The target was arsenate reductase (glutaredoxin) from a Bacteroidales bacterium.

Target sequence: MLKIYHNTRCKKSRAALLFLEQKGIDFQVIDYIKSSITKDDVQVILLKMNAKAEELLRTQEPEFKKHCKGLSFTQPEWIRLICENPQMLKRPIVVGKYKAVIADPPEKILEVL

Starting binder sequence: MLDYSYLSRRERRRAARIVRRAMRVIHRKMDPVQDKILQMLAEGDDSPEAKALLAALYARRKKLNKADTRLARILHALEQ

A model of the two together, with the target as the first chain:
Amino acid sequence: MLKIYHNTRCKKSRAALLFLEQKGIDFQVIDYIKSSITKDDVQVILLKMNAKAEELLRTQEPEFKKHCKGLSFTQPEWIRLICENPQMLKRPIVVGKYKAVIADPPEKILEVL
Amino acid sequence: MLDYSYLSRRERRRAARIVRRAMRVIHRKMDPVQDKILQMLAEGDDSPEAKALLAALYARRKKLNKADTRLARILHALEQ
Repeated sequence: MLKIYHNTRCKKSRAALLFLEQKGIDFQVIDYIKSSITKDDVQVILLKMNAKAEELLRTQEPEFKKHCKGLSFTQPEWIRLICENPQMLKRPIVVGKYKAVIADPPEKILEVL
Repeated sequence: MLDYSYLSRRERRRAARIVRRAMRVIHRKMDPVQDKILQMLAEGDDSPEAKALLAALYARRKKLNKADTRLARILHALEQ
């Protein structure tokens, strides 16, 4: 069963949900703003994306510009920052059993299946 | 861009079944590798031995994942 990390106020998140529904794919919605996202959750996403933590960041977010821009952090430190400031996390993220993607455009979901 | 229009619909469906079977074999190999990586990350062992094992597991997972991705692209093209 796929997981989709989404924000209900985000057009991109809604587009990804519509794509999943149109394809008839079972999925679980994760509202990561209302629920905490754990270090383990982020590590799973990074493993399945073959990505570094920096690739998950919304660099245009005011919190990123205030606290992170121009600074260098280790991977554990970046992961901690994502957990403490979940609004900086790129969305939507679709997580399958072996792969994960930032589902923008929604067609990237096909890579996870 | 992969193009299988030279195959009949029946031939494409048969090929897709074969590709899905191959992907399932790869997934069964990926499962223990992925589970071990996640277990080791949760344990947090920073010893040189643990780091070396993690690196080997990441490399093996990457190879399996690359093969799975190539098969997924073939499957998508067969289903067009």

All structures and outcomes described here were predicted by computation, and none was measured.

The first step made four binder edits: p.Gln34Phe, p.Ile37Val, p.Leu38Tyr and p.Leu41Ile. Gln34 had hydrogen-bonded to the target's Lys97 backbone, while the other three covered its Gln43, Val44 and Leu47. Predicted affinity decreased. Phe34 lay against target Leu47, Lys48 and Tyr98, but perhaps could not repay the lost bond and the sparser packing at positions 38 and 41.

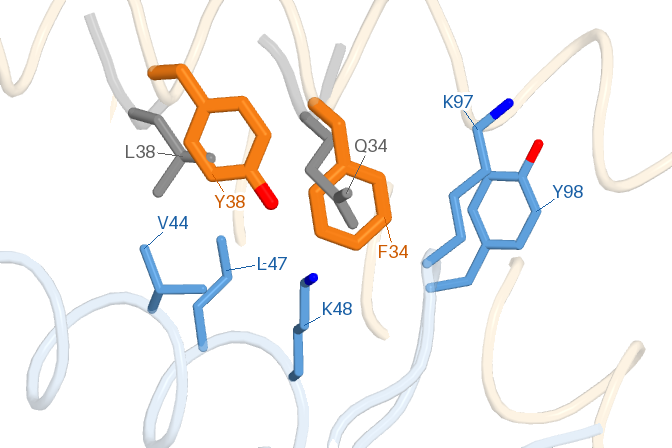
Edits p.Gln34Phe and p.Leu38Tyr near target Val44, Leu47 and Tyr98, with old side chains gray, new ones orange and target residues blue. Each close-up shows one of several predicted models, with close polar atoms joined by dashes; a bond that most other predictions lack is treated as absent in the text.

Again from the start, p.His27Trp and p.Gln34Leu replaced residues touching target Tyr98 and the Lys97 backbone. This design ranked far worse. It could not be placed reliably on the target, so no contacts explained why.

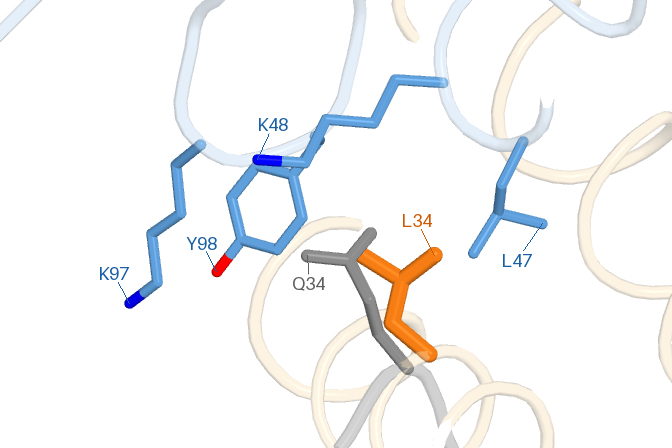
Edit p.Gln34Leu beside target Lys97 and Tyr98.

Next came p.Arg61Tyr and p.His76Asn. Arg61 had hydrogen-bonded to target Asn50 and the Leu47 and Tyr98 backbones; His76 had grazed target Leu110. The variant was predicted to bind more tightly and became the working design. Tyr61 kept the Tyr98 bond and rested on Leu47, while Asn76 settled against Leu110. Added contacts from binder Lys62, Asn65 and Ala72 suggested a better-seated second helix.

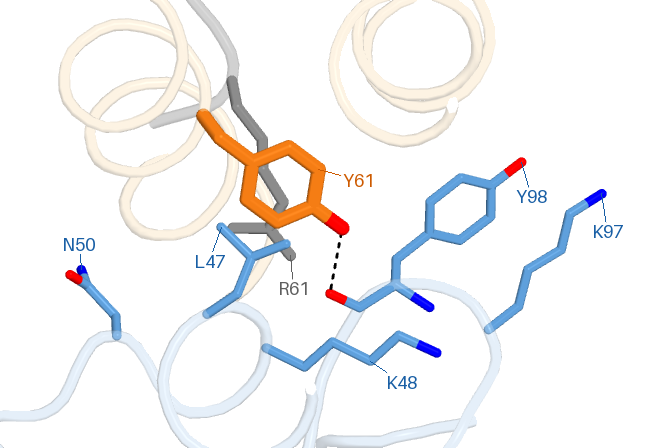
Edit p.Arg61Tyr among target Leu47, Asn50 and Tyr98.

The edits p.Lys62Arg and p.Arg73Glu altered a contact with target Asn50 and a salt bridge to target Glu111. They were predicted to weaken binding. Arg62 still met Asn50, but Glu73 had no lasting partner, and binder Ala72 and Asn76 lost their packing. Repulsion between the glutamates may have loosened this end of the helix.

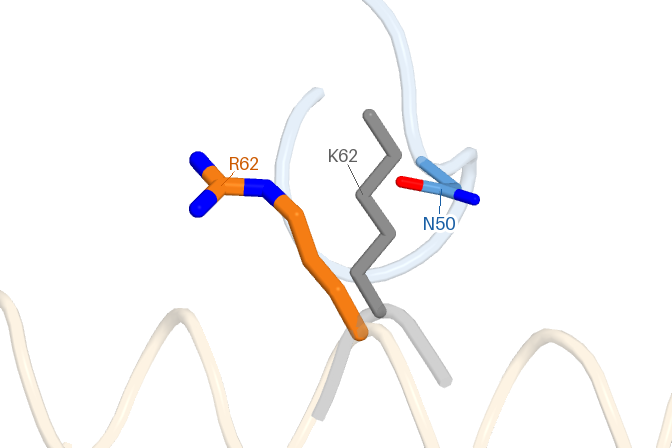
Edit p.Lys62Arg beside target Asn50.

Step five combined p.Leu41Phe and p.Asn65Ser, where leucine had leaned on target Gln43 and asparagine had bonded to the target's Lys48 backbone. Predicted affinity increased, and both edits were kept. Phe41 stayed on Gln43, Ser65 hydrogen-bonded to target Asn50, and binder Thr69 gained a bond to target Lys99. The small serine plausibly made room for this polar network.

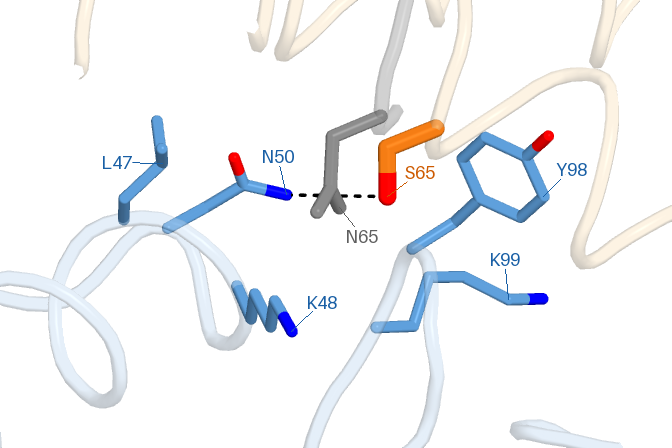
Edit p.Asn65Ser near target Lys48, Asn50 and Lys99.

Then came p.Leu38Glu, p.Tyr61Arg, p.Lys62Pro and p.Asn76Phe. On the target, Leu38 had brushed Val44 and Leu47, Tyr61 had met Leu47 and Tyr98, Lys62 had touched Asn50, and Asn76 had touched Leu110. The result was predicted to bind far more weakly. Glu38 formed a salt bridge with target Lys48, and Arg61 and Phe76 retained the old partners, but Pro62 hardly reached Asn50. Proline, lacking a backbone amide hydrogen, may have distorted the helix here.

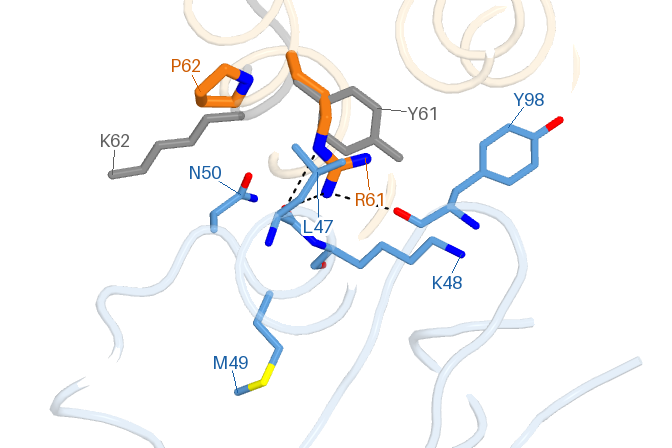
Edits p.Tyr61Arg and p.Lys62Pro near target Leu47, Asn50 and Tyr98.

With p.Phe41Arg and p.Arg73Gly, the next step changed the partners of target Gln43 and Glu111. It ranked worse than the working design. Arg41 added a hydrogen bond to Gln43, but Gly73 made no stable contact. The missing salt bridge and glycine's poor support for helices were both possible causes.

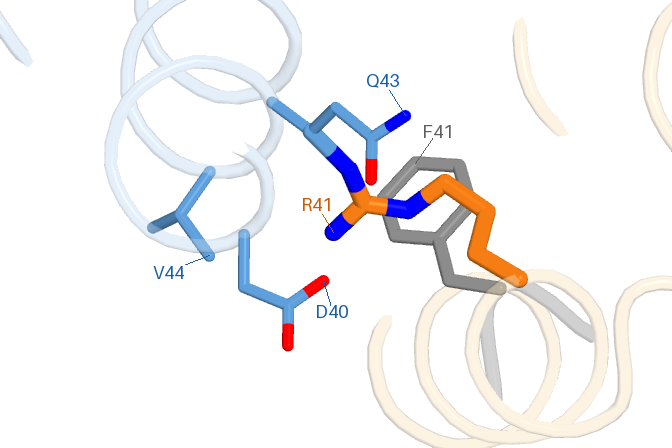
Edit p.Phe41Arg beside target Asp40, Gln43 and Val44.

Step eight introduced p.Phe41Arg, p.Ser65Lys, p.Arg73Tyr and p.Asn76Asp, at positions contacting target Gln43, Asn50, Glu111 and Leu110, respectively. Predicted affinity decreased sharply. On the target, Lys65 bonded to the Lys48 and Met49 backbones, Tyr73 engaged Leu110 and Glu111, and Asp76 paired with Lys23. However, Arg41 only skimmed the surface, and the bonds from binder positions 65 and 69 to target Asn50 and Lys99 disappeared, perhaps outweighing those gains.

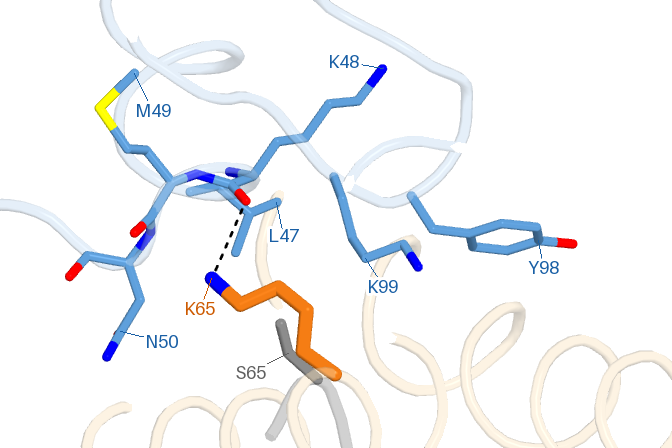
Edit p.Ser65Lys among target Lys48, Met49, Asn50 and Lys99.

The pair p.Leu38Ile and p.Phe41Ile followed. Leu38 had lightly touched target Val44 and Leu47, and Phe41 had rested on target Gln43. Predicted affinity was essentially unchanged, so neither was kept. Ile38 grazed Val44 and Ile41 met target Asp40 and Gln43, suggesting that this patch did not require a ring.

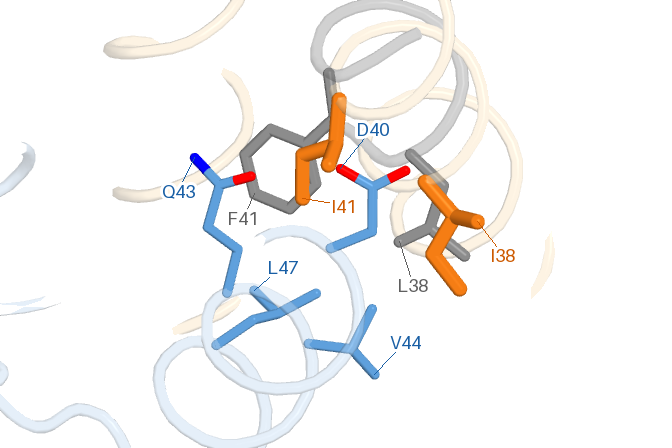
Edits p.Leu38Ile and p.Phe41Ile near target Asp40, Gln43 and Val44.

In step ten, p.Phe41Leu and p.Tyr58Glu replaced the rings lying on target Gln43 and Leu47. The design ranked about the same and was set aside. Leu41 preserved the Gln43 contact, whereas Glu58 found no consistent partner. Tyr58 may have been dispensable because binder Ile37 and Tyr61 also covered Leu47.

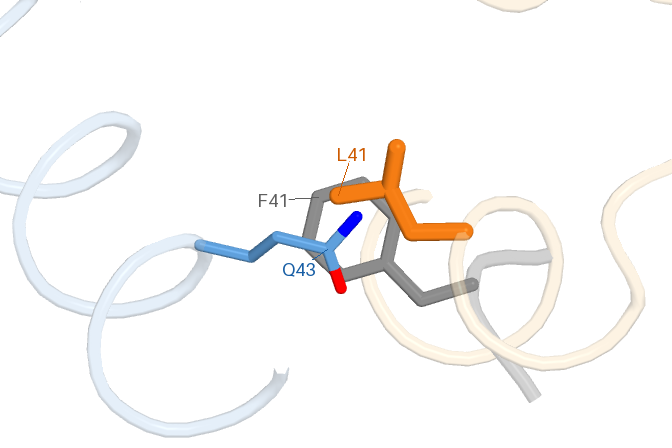
Edit p.Phe41Leu beside target Gln43.

The following edits were p.Asp31Pro and p.Phe41Arg. Asp31 had hydrogen-bonded to target Tyr98, and Phe41 had touched target Gln43. Together they were predicted to weaken binding. Both new residues still contacted those partners, but Pro31 made no hydrogen bond, and binder Gln34 lost its bond to target Lys97. Proline possibly disturbed this turn of the first helix.

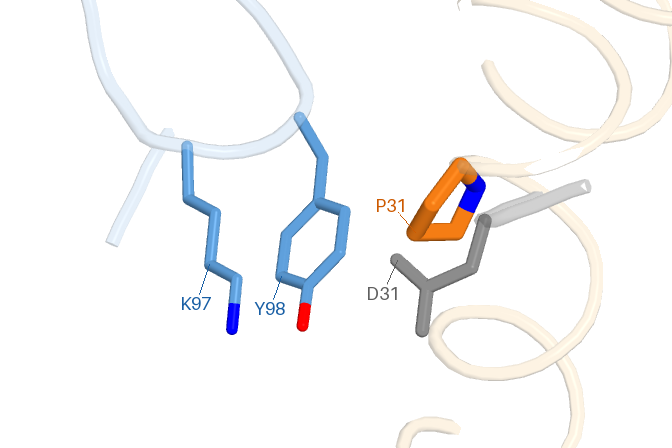
Edit p.Asp31Pro beside target Lys97 and Tyr98.

Step twelve applied p.Met30Lys and p.Phe41Tyr to side chains resting on target Tyr98 and Gln43. The variant was predicted to bind more weakly. Both contacts survived, and Lys30 added a bond to the Tyr98 backbone, but binder Ser65 and Thr69 lost their bonds to target Asn50 and Lys99. A gain on one helix may have displaced the other.

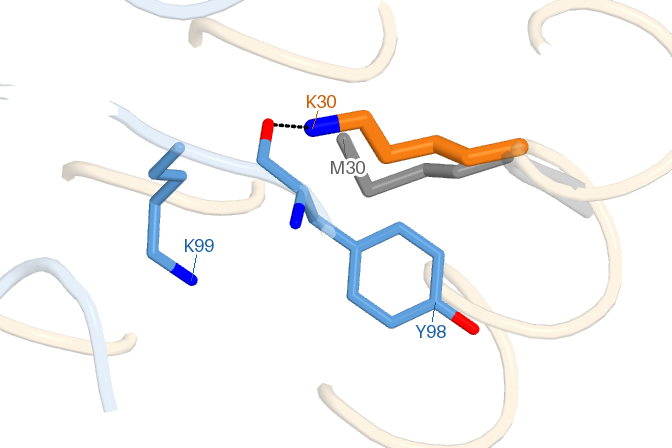
Edit p.Met30Lys beside target Tyr98 and Lys99.

Next were p.Tyr61Ile and p.Thr69His, replacing residues hydrogen-bonded to the target's Tyr98 backbone and Lys99. A large decrease in predicted affinity followed. Ile61 retained only packing on target Leu47, His69 lay against Lys99 and bonded to the target's Lys48 backbone, and binder Ser65 lost its bond to target Asn50. Isoleucine's lack of a polar group, histidine's bulk, or both probably disrupted the network.

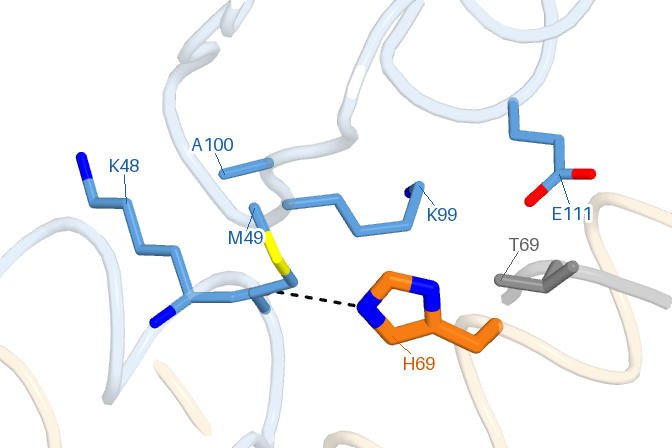
Edit p.Thr69His near target Lys48 and Lys99.

Step fourteen paired p.Tyr61Arg with p.Gln80Leu. Tyr61 had contacted target Leu47 and Tyr98, while the terminal Gln80 had no regular partner. The ranking hardly moved, and the working design stood. Leu80 remained free, and Arg61 bonded to target Asn50 and the Leu47 and Tyr98 backbones, apparently serving about as well as tyrosine.

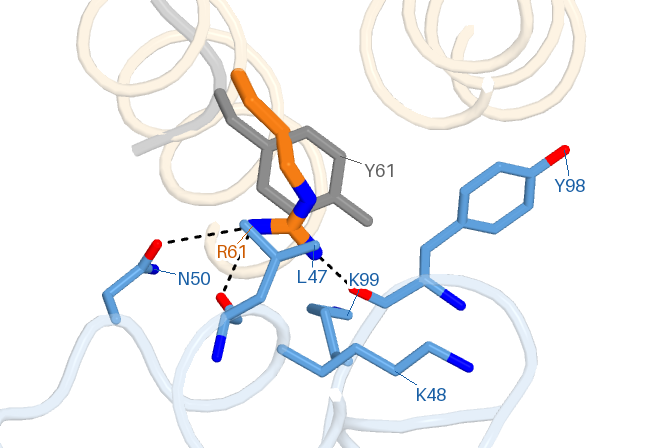
Edit p.Tyr61Arg among target Leu47, Asn50 and Tyr98.

Another step brought p.Tyr4Phe, p.Met23Lys, p.Arg70Pro and p.Arg73Tyr. Of the old residues, only Arg73 had engaged the target steadily, through its salt bridge to Glu111. The set was predicted to strengthen binding and entered the working design. Tyr73 covered target Leu110 and Glu111 and hydrogen-bonded to the latter, while binder Lys23 bonded to the target's Leu113 backbone. Binder Asn76 gained a bond to the target's own Lys23, and the Ser65 backbone gained one to target Lys99. This broader interface was a plausible cause, although no edit was isolated; Phe4 and Pro70 made no lasting contacts.

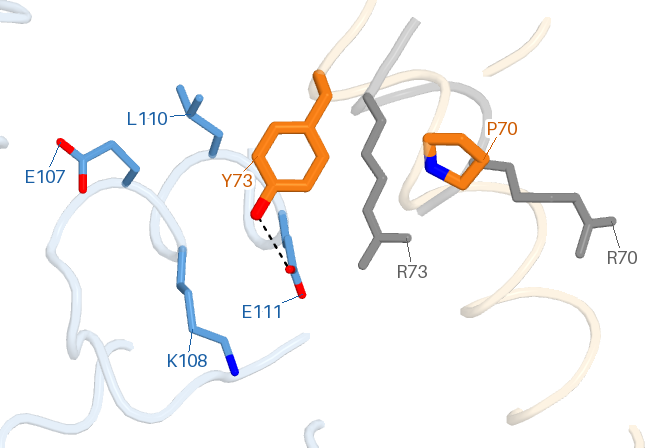
Edits p.Arg73Tyr and p.Arg70Pro near target Leu110 and Glu111.

Step sixteen comprised p.Gln34Gly, p.Leu38Phe, p.Asn76Met and p.Gln80Ile. On the target, Gln34 had bonded to Lys97, Leu38 had grazed Val44 and Leu47, and Asn76 had engaged Lys23 and Leu110; Gln80 had been free. The design ranked far worse. Phe38 and Met76 packed against their predecessors' partners, but Gly34 and Ile80 held no contacts. The added hydrophobic packing seemingly could not offset hydrogen bonds lost from binder positions 34 and 76 and the Ser65 backbone.

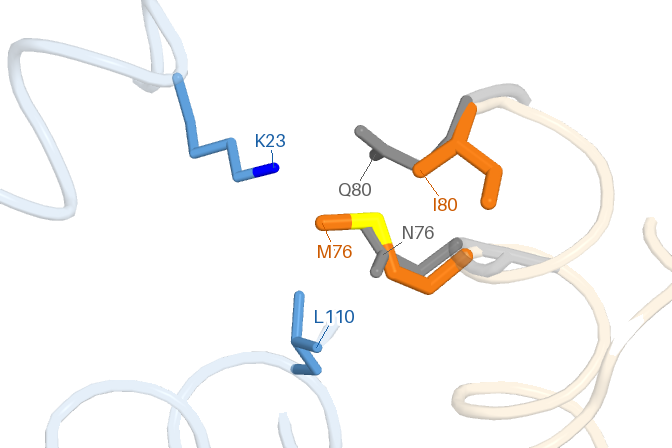
Edits p.Asn76Met and p.Gln80Ile with target Lys23 and Leu110.

The edits p.Asp31Glu and p.Tyr61Asn changed two residues bonded to target Tyr98, with Tyr61 also covering target Leu47. Predicted affinity stayed about level, and neither was adopted. Glu31 kept its Tyr98 contacts, Asn61 bonded to target Asn50 and the Leu47 backbone, and binder Gln34 switched from the target's Lys97 backbone to that of Tyr98. One set of polar contacts appeared to substitute for another.

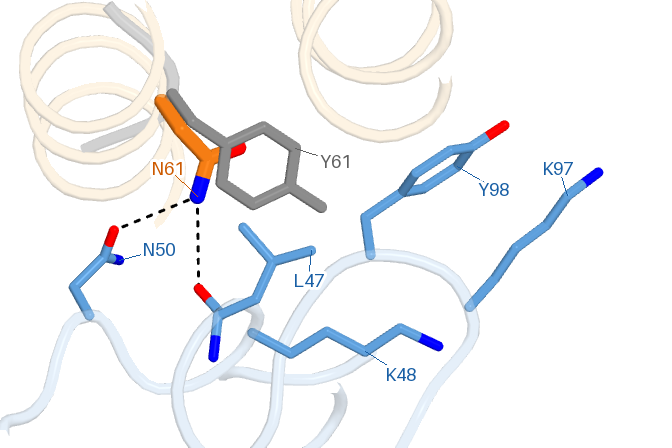
Edit p.Tyr61Asn among target Leu47, Asn50 and Tyr98.

The best design came from step fifteen and ranked far better than the start, with a confidently predicted interface. It carried p.Tyr4Phe, p.Met23Lys, p.Leu41Phe, p.Arg61Tyr, p.Asn65Ser, p.Arg70Pro, p.Arg73Tyr and p.His76Asn.

Final binder sequence: MLDFSYLSRRERRRAARIVRRAKRVIHRKMDPVQDKILQMFAEGDDSPEAKALLAALYARYKKLSKADTPLAYILNALEQ

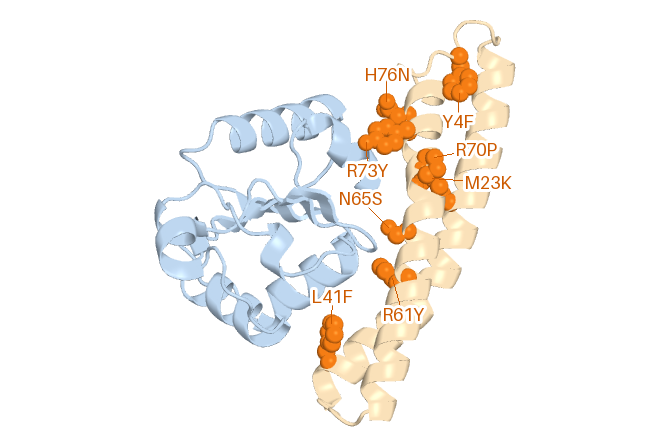
The final complex, with the target pale blue, the binder pale orange and side chains that differ from the start as orange spheres.

Overall, the predictions favored packing supported by hydrogen bonds along both binder helices. On the first, His27, Met30 and an acidic residue at 31 surrounded target Tyr98, Gln34 bonded to the nearby backbone, and Ile37 covered target Leu47. Phenylalanine, leucine or isoleucine at 41 suited target Gln43, and lysine at 23 reached target Leu113.

On the second helix, they favored a side chain at 61 able to bond to the target's backbone (tyrosine, arginine or asparagine), small hydroxyl-bearing residues at 65 and 69 for target Asn50 and Lys99, and Asp68 pairing with that lysine. Tyrosine at 73 and asparagine at 76 served target Leu110, Glu111 and Lys23.

The predictions disfavored binders that replaced Gln34 or carried proline at 31 or 62, arginine or tyrosine at 41, lysine at 30 or 65, isoleucine at 61, histidine at 69, or glutamate or glycine at 73. Because edits always came in groups, these preferences remained inferences about single positions.